Researcher: The target is the ATP-cone domain of the transcriptional repressor NrdR from Hyphomonas neptunium. Our binder is an antibody Fv.

The target sequence is: IIVVKRDGKRSLFDREKLQRSILIALRKRPVDRDRIDQMVSGIVRKLESGGETEVPSSEVGELVMEALKRVDPVGYVRYASVYRDFKDPSD

The starting design is: VH: QVQLQESGPGLVKPSQTLSLTCSFSGFSFSTSSYALGWIRQPSGKGLEWLAHINSSGTTYYNPSLKSRLTISKDTSKNQVSLKITSVTAADTAVYFCARLRRPFDDFDSWGQGTLVTVSS VL: DIQMTQSTSSLSASVGDRVTITCRASQSLLGLVNWYQQKPGKAVKLLIYWAGSLASGVPSRFSGSGSGTDYTLTISSLQQEDFATYFCQQDFGLPFTFGQGTKLEIK

Structure prediction before any mutation:
């Protein structure tokens, strides 16, 4: 899967980079590693099941924000404040 | 306001081709990541996904019916169409048009459905 | 294909009751389950997506939960307008598949 940024730049989707960004948002939060792994796997599956070979970076960010909102509202708030500046979560 | 409206023949004879049209409004299909698709429900039974088409034109079909299905779009008319060839009584159902929302892949808007009866 | 099973085809409850509707998948789904409400003659309505996210405009008395193979839809305080049939659906993989439905009857 290729991630397409707002400026048109293209990069391969990097699961480990996504996981690191989520871990930063959940730093010192009471969310164990298995729950984080399941969250990341669910996001990856939704990207794959959409059937497209290319995905806008905004769609990855929306999935991350919704997954965090369900798991830990504090982590969601931390991530949402950065995401609204349109940073790519897979960078 | 998103609106989806199905139209179809009501009655089709066995072995003929069933043609359905979904007219949509209230969102930009051609510049979005939405897809439009078809889901059917035989009387008193569950829902069965049939097909959907992305704004890019990529099509997806239920493998159990794939050889009989064709989904297409006409963006100038704001329409998506489904054809089912060689129909039988098993194709009698209410047919729904529905919008697939990216990136969450839920069907977030549905038409009211149109009944199609296959009868000799 | 992934089979979605709603073991209860019909259930009755009173206004104000807490109601739980269940759905079981033939394999683990990573929470990729949606819930819909269907009333006769009406467009189907999305209630819950991704196991527990509330769709826009849906009353907060609706909630979803679950993981692995077991998923639930809960109505915390049943209202008169909640008489309907409820379907689960998986978006883990194609073909998308639905449960056979649970009809909720209000006494």
């Amino acid at each position: 899967i290729i991630v397409v940024k707002r400026d048109g730049k293209r990069s391969l989707f990097d699961r480990e980079k996504l996981q690191r960004s989520i871990l930063i948002a959940l730093r010192k939060r009471p969310v164990d590693r298995d729950r984080i792994d399941q969250m990341v796997s669910g996001i990856v599956r939704k990207l794959e099941s959409g059937g497209e070979t290319e995905v806008p970076s905004s769609e990855v960010g929306e999935l991350v924000m919704e997954a965090l909102k369900r798991v830990d509202p504090v982590g969601y708030v931390r991530y949402a404040s950065v995401y609204r500046d349109f940073k790519d979560p897979s960078d | 306001q998103v609106q989806l409206q199905e139209s179809g023949p009501g009655l089709v004879k066995p072995s003929q081709t069933l043609s359905l049209t979904c007219s949509f409004s209230g969102f930009s299909f051609s510049t979005s990541s939405y897809a439009l698709g078809w889901i059917r429900q035989p009387s008193g039974k569950g829902l069965e996904w049939l097909a959907h088409i992305n704004s890019s034109g990529t099509t997806y079909y239920n493998p159990s019916l794939k050889s009989r299905l064709t989904i297409s779009k006409d963006t100038s008319k704001n329409q998506v169409s489904l054809k089912i060839t060689s129909v039988t009584a098993a194709d009698t159902a209410v047919y729904f048009c529905a919008r697939l929302r990216r990136p969450f892949d839920d069907f977030d808007s549905w038409g009211q459905g149109t009944l199609v009866t296959v009868s000799s | 294909d992934i089979q979605m099973t709603q073991s209860t085809s019909s259930l009755s409850a009173s206004v104000g009751d807490r109601v739980t509707i269940t759905c079981r998948a033939s394999q683990s789904l990573l929470g990729l389950v949606n819930w819909y409400q269907q009333k006769p003659g009406k467009a189907v309505k999305l209630l819950i997506y991704w196991a527990g996210s509330l769709a826009s405009g849906v009353p907060s008395r609706f909630s979803g939960s679950g993981s692995g193979t077991d998923y639930t839809l809960t109505i915390s305080s049943l209202q008169q307008e909640d008489f309907a049939t409820y379907f689960c659906q998986q978006d883990f993989g194609l073909p998308f598949t639905f449960g056979q439905g649970t009809k909720l009857e209000i006494k």

Where does the antibody sit?

Modeller: Across two helices and the loop and strand between them. Every structure and binding effect here comes from computed models of the complex, not from measurement. Antibody residues carry HC or LC for heavy or light chain, and unlabelled residues are the target's. Numbering is sequential along each chain. Each round is compared with the template, the best design so far.

Researcher: LC L30, in CDR-L1, rests against S41 and G42. What does LC L30F do?

Modeller: Computed binding goes down, so leucine stays. The phenylalanine cannot be placed reliably, though a rigid ring may be too bulky this close to the helix.

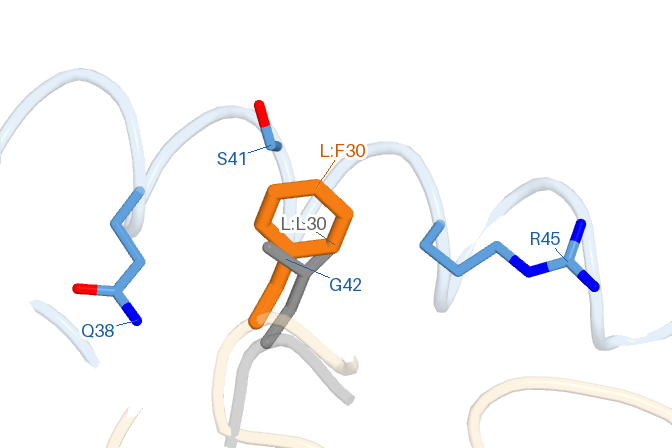
LC L30F near Q38, S41, G42 and R45, with the old side chain gray, the new one orange and target residues blue. Throughout, dashed lines are the polar contacts of just the one model drawn; the discussion ignores those that don't recur across predictions.

Researcher: HC S32, in CDR-H1, has no consistent target contact. What about HC S32R?

Modeller: It gives a large predicted gain and becomes the template. Arginine forms a salt bridge with E59, hydrogen bonds to the E54 backbone and lies against E52 and P56. Its length and positive charge probably let it engage an acidic patch that serine hardly reaches.

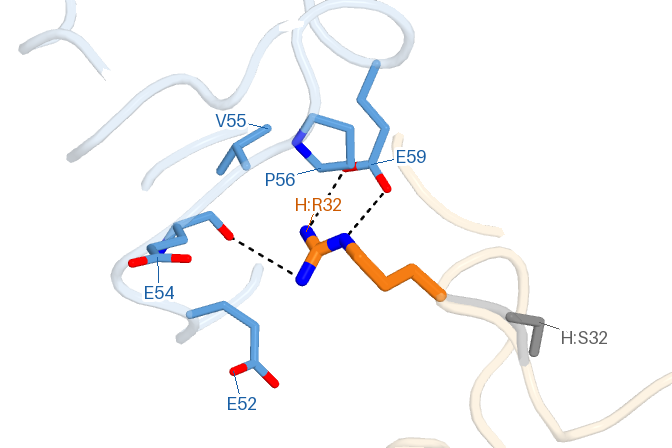
HC S32R with target E52, E54, P56 and E59.

Researcher: LC F92, in CDR-L3, leans on R45 and hydrogen bonds to it through its own backbone. How does LC F92Y fare?

Modeller: It is predicted to be neutral and is not kept. Tyrosine makes the same contacts, so its hydroxyl seems to add little.

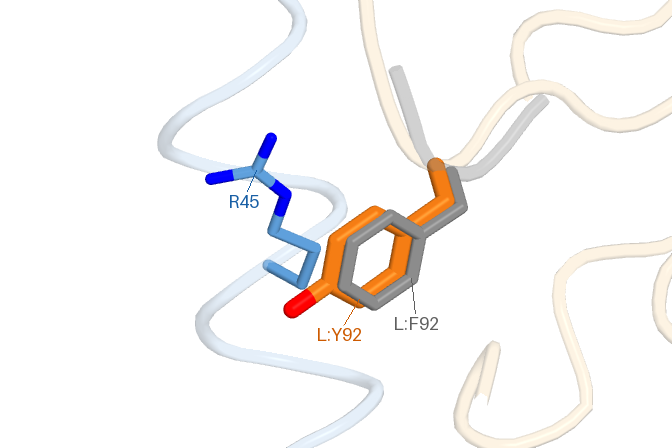
LC F92Y beside target R45.

Researcher: HC S56, in CDR-H2, hydrogen bonds to E52. And with HC S56N?

Modeller: Computed binding is about the same, and the template stands. Asparagine also hydrogen bonds to E52, apparently an even exchange of small polar groups.

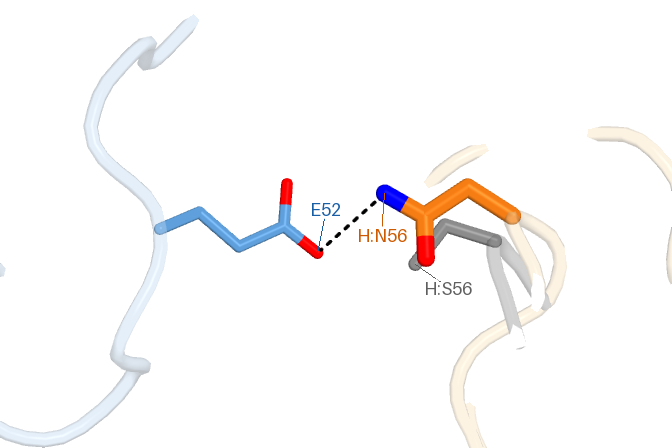
HC S56N beside target E52.

Researcher: LC S53, in CDR-L2, hydrogen bonds to E66. What happens with LC S53R?

Modeller: A large predicted loss, so serine remains. Arginine makes a salt bridge with E66, but also presses against K69 and R70, and framework residue LC Y49 loses its packing against E66. Repulsion from K69 and crowding probably outweigh the new charge pair.

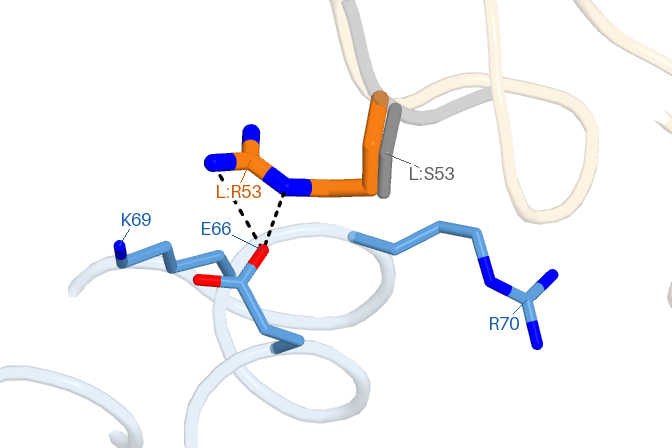
LC S53R with target E66, K69 and R70.

Researcher: HC P103, in CDR-H3, nestles against E59, E62 and L63. What comes of HC P103F?

Modeller: The predicted effect is strongly negative, and proline is retained. The model gives phenylalanine no dependable position. Proline's compact ring may both fit this helix surface and hold the antibody loop in shape.

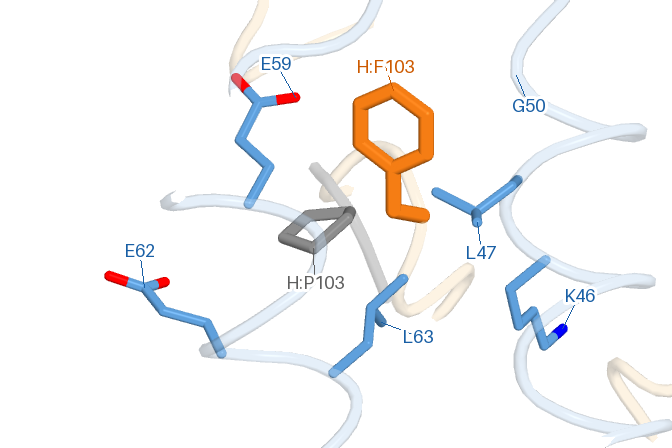
HC P103F among target K46, E59, E62 and L63.

Researcher: Back to HC S56 and its hydrogen bond to E52. How does HC S56R compare?

Modeller: Computed binding hardly moves, so serine stays. Arginine forms a salt bridge with E52, but the cost of ordering and desolvating a long side chain may cancel the benefit.

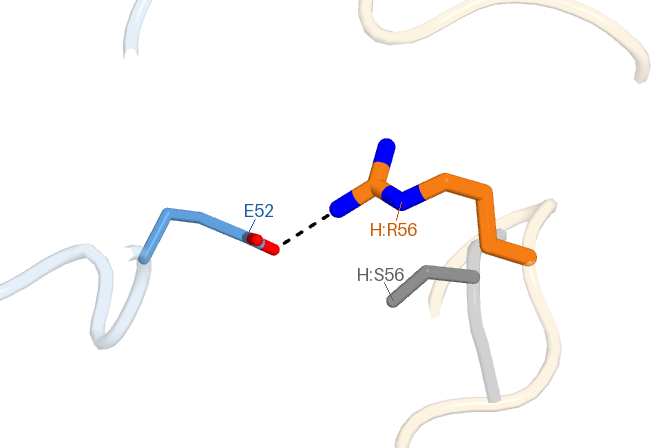
HC S56R beside target E52.

Researcher: LC G52, in CDR-L2, only grazes R70. What does LC G52N do?

Modeller: It is predicted to be deleterious and is dropped. Asparagine sits against R70, so the contacts alone do not explain the result. Perhaps this turn prefers a backbone shape that glycine adopts more easily.

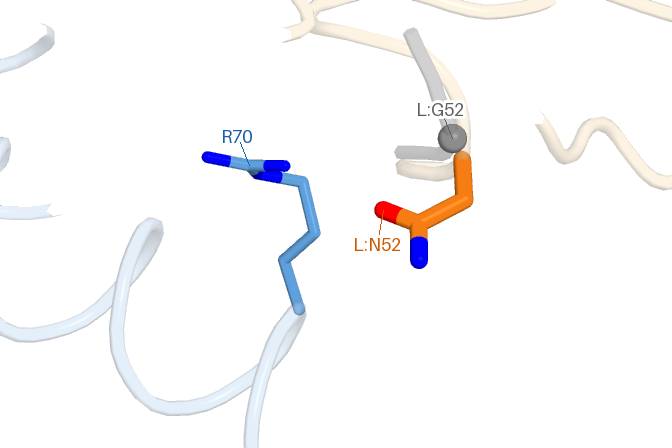
LC G52N beside target R70.

Researcher: HC D105, in CDR-H3, makes only glancing contact with K46, S49 and G50. What about HC D105Y?

Modeller: Computed binding goes up, and this becomes the template. Tyrosine lies against G50. HC R32 and HC R102 gain salt bridges with E52, and the LC D91 backbone hydrogen bonds to S49, although HC R32 gives up its bond to E54. The ring probably covers the surface glycine leaves exposed, and removing a negative charge may free the arginines to engage E52.

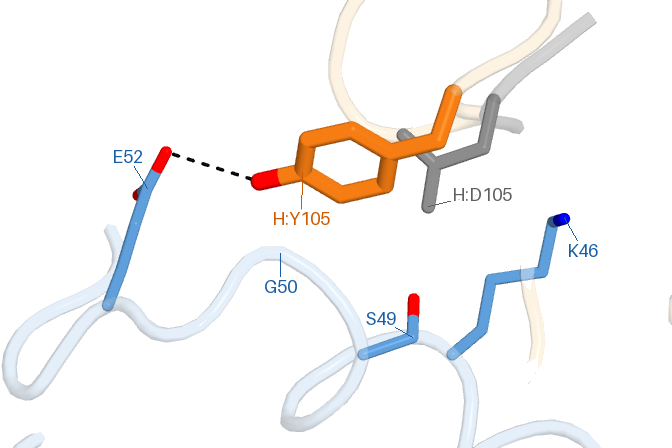
HC D105Y with target K46, S49, G50 and E52.

Researcher: Consider HC S56E/LC D91H/LC F96Y. In this template HC S56 and LC F96 lack stable target contacts, while LC D91, in CDR-L3, has a salt bridge with K46 and that backbone bond to S49.

Modeller: The combination brings a predicted loss and is set aside. LC H91 keeps the backbone bond but loses the salt bridge, HC E56 puts negative charge near E52, and LC Y96 merely brushes S49. LC L32 also loses contact with G42. Either charge change could be responsible, but neither is isolated.

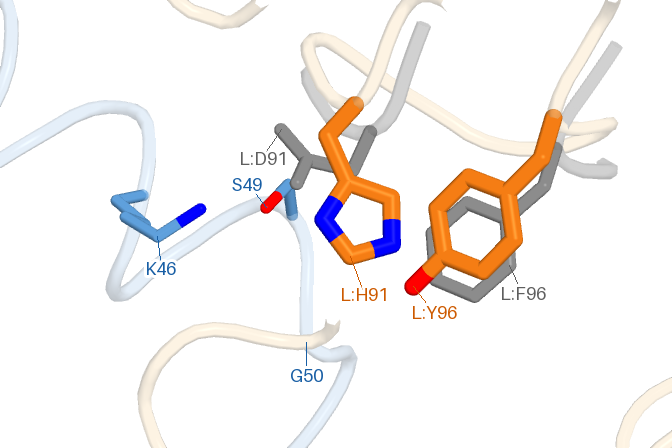
LC D91H/LC F96Y with target K46, S49 and G50.

Researcher: LC F92 still has its packing and backbone bond with R45. What does LC F92Q give?

Modeller: The predicted effect is negative, so the template holds. Glutamine keeps those contacts. Elsewhere, HC S56 and HC Y105 gain contacts, while LC L32 leaves G42 and LC D91 loses its bond to S49. The picture is mixed, but since tyrosine is tolerated, an aromatic ring may help support the neighbouring light-chain contacts.

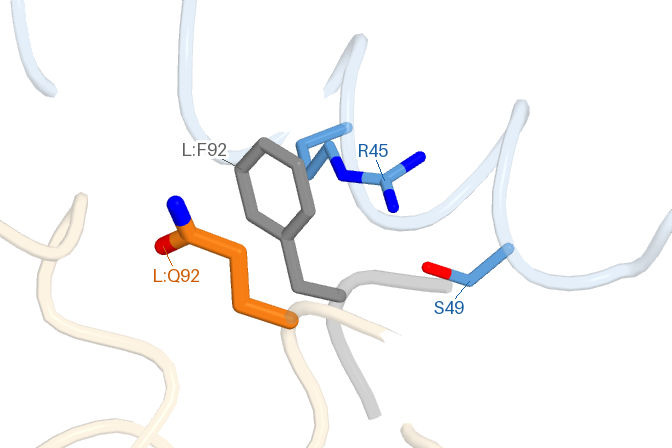
LC F92Q with target R45 and S49.

Researcher: What about HC R102K/LC L30M/LC S53T? HC R102, in CDR-H3, pairs with E52, LC L30 touches S41 and G42, and LC S53 hydrogen bonds to E66.

Modeller: Together they are predicted to be neutral, and the template is unchanged. HC K102 preserves the salt bridge, LC M30 lies against S41 and R45, and LC T53 only skims E66 and R70. Each may be tolerated, or small effects may cancel.

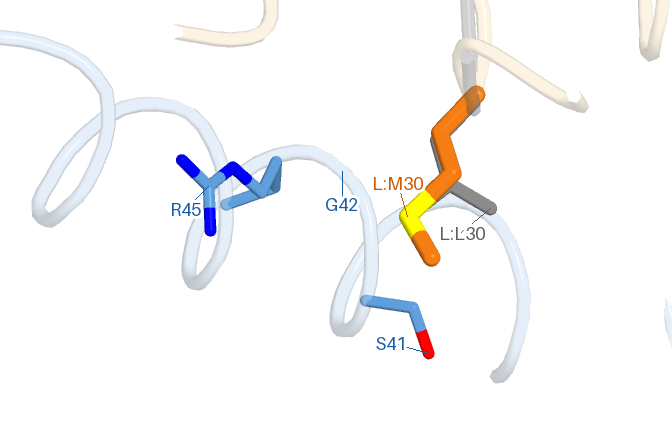
LC L30M with target S41, G42 and R45.

Researcher: And HC R102K/LC A51E/LC F92Y? HC R102 pairs with E52, LC F92 contacts R45, and LC A51, in CDR-L2, has no regular partner on the target.

Modeller: There is a predicted gain, and all three enter the template. LC E51 rests against R70 and forms a salt bridge with it, while HC K102 and LC Y92 keep their predecessors' contacts. The new charge pair is a plausible reason, but LC A51E is not examined alone, so the gain belongs to the set.

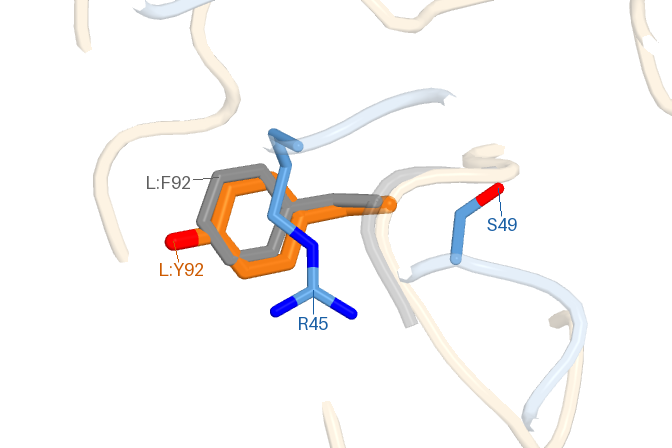
LC F92Y with target R45 and S49.

Researcher: LC W50, in CDR-L2, lies against I43, K46, L63, E66, A67 and R70, and its backbone hydrogen bonds to R70. How does LC W50D fare?

Modeller: Computed binding goes down, and tryptophan stays. Aspartate makes a salt bridge with K46 but gives up the broad packing. HC P103 also loses E62, and LC Y49 loses its packing against E66. A charge pair apparently cannot replace a large ring spanning both helices.

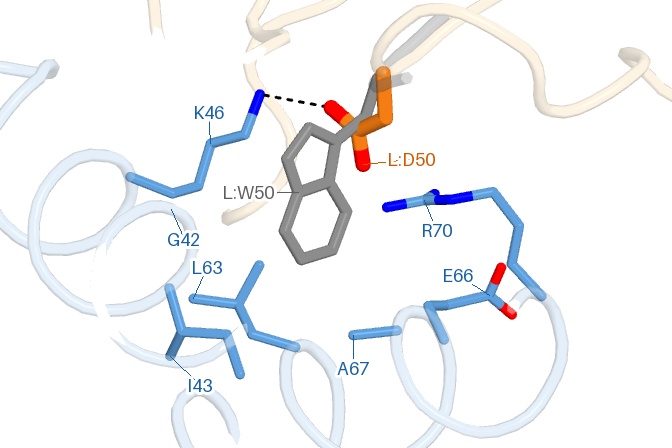
LC W50D among target I43, K46, L63, E66, A67 and R70.

Researcher: HC K102 has a salt bridge with E52. What happens on reverting it, with HC K102R?

Modeller: The predicted effect is negligible, so lysine remains. Arginine keeps the bridge, though HC N54 loses its hydrogen bond to E52 and HC P103 its contact with E62. Either positive side chain seems to serve.

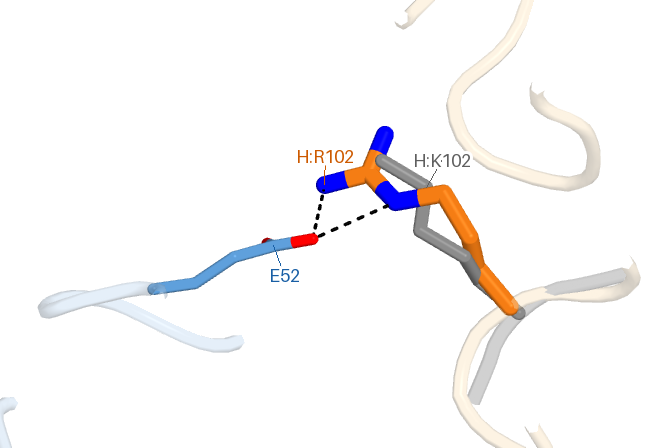
HC K102R beside target E52.

Researcher: Take HC R32S/LC Y92F/LC L94N. HC R32 pairs with E52 and E59 and lies against P56, LC Y92 contacts R45, and LC L94, in CDR-L3, touches G50.

Modeller: This set is predicted to be deleterious and is not adopted. HC S32 scarcely reaches E59, LC N94 has no lasting contact, and LC F92 keeps R45 while adding a backbone bond to S49. HC Y105 also loses a hydrogen bond to E52. The earlier single substitutions point to losing HC R32 as a likely cause, though LC L94N may contribute.

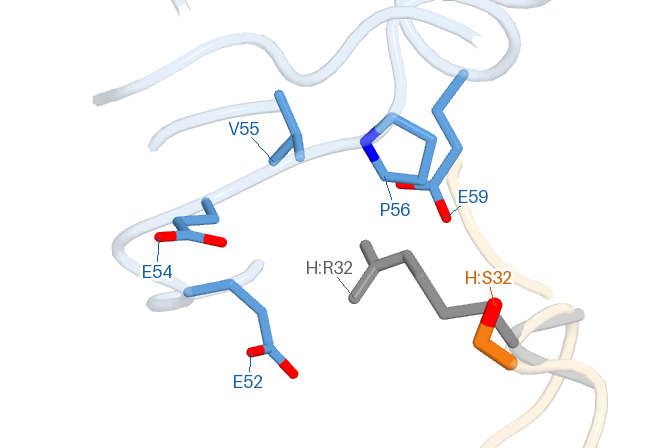
HC R32S with target E52, E54, P56 and E59.

Researcher: HC Y105 covers G50 and hydrogen bonds to E52. What does HC Y105G do?

Modeller: It produces a predicted loss, so tyrosine is kept. Glycine makes only faint contact with K46. HC Y60 and HC K102 gain hydrogen bonds to the G50 backbone, but HC R32 loses its bridge to E52, HC P103 leaves E62 and LC L30 leaves R45. Since glycine is also uncharged, tyrosine's advantage over aspartate probably involves the ring itself.

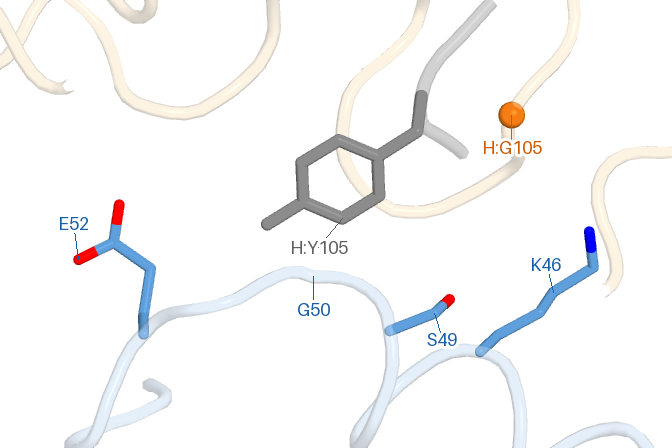
HC Y105G with target K46, S49, G50 and E52.

Researcher: Which design ranks highest overall?

Modeller: The one carrying HC S32R/HC R102K/HC D105Y/LC A51E/LC F92Y. It shows a large predicted gain over the start, and its interface is modelled with confidence.

Its sequence is: VH: QVQLQESGPGLVKPSQTLSLTCSFSGFSFSTRSYALGWIRQPSGKGLEWLAHINSSGTTYYNPSLKSRLTISKDTSKNQVSLKITSVTAADTAVYFCARLRKPFYDFDSWGQGTLVTVSS VL: DIQMTQSTSSLSASVGDRVTITCRASQSLLGLVNWYQQKPGKAVKLLIYWEGSLASGVPSRFSGSGSGTDYTLTISSLQQEDFATYFCQQDYGLPFTFGQGTKLEIK

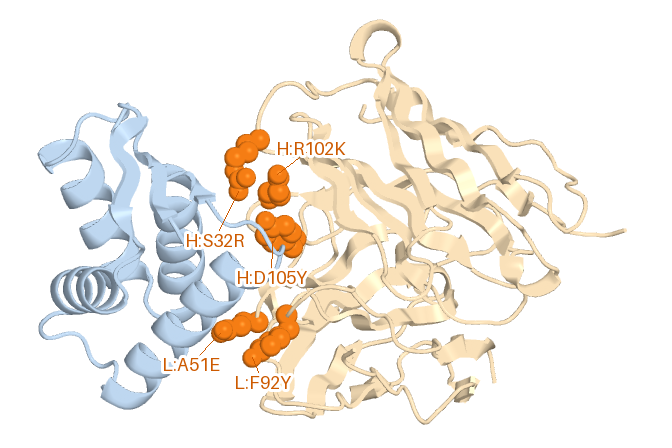
The whole final complex, with the target pale blue, the binder pale orange and side chains that differ from the start as orange spheres.

Researcher: What does this target want from a binder?

Modeller: The predictions favor positive charge facing E52 and E59, with arginine at HC 32 and lysine or arginine at HC 102. Acidic residues at LC 91 and LC 51 appear to suit K46 and R70, although that evidence comes from combined substitutions. They also favor rings: tryptophan at LC 50 across the helices, tyrosine at HC 105 over G50, and phenylalanine or tyrosine at LC 92 against R45.

Compact residues are preferred elsewhere, with proline at HC 103, glycine at LC 52 and a small polar side chain at LC 53. HC 56 accepts serine, asparagine or arginine. The models argue against phenylalanine at HC 103 or LC 30, against trading broad aromatic packing for a salt bridge, and against reaching for an opposite charge when a like charge sits beside it, as K69 does beside E66.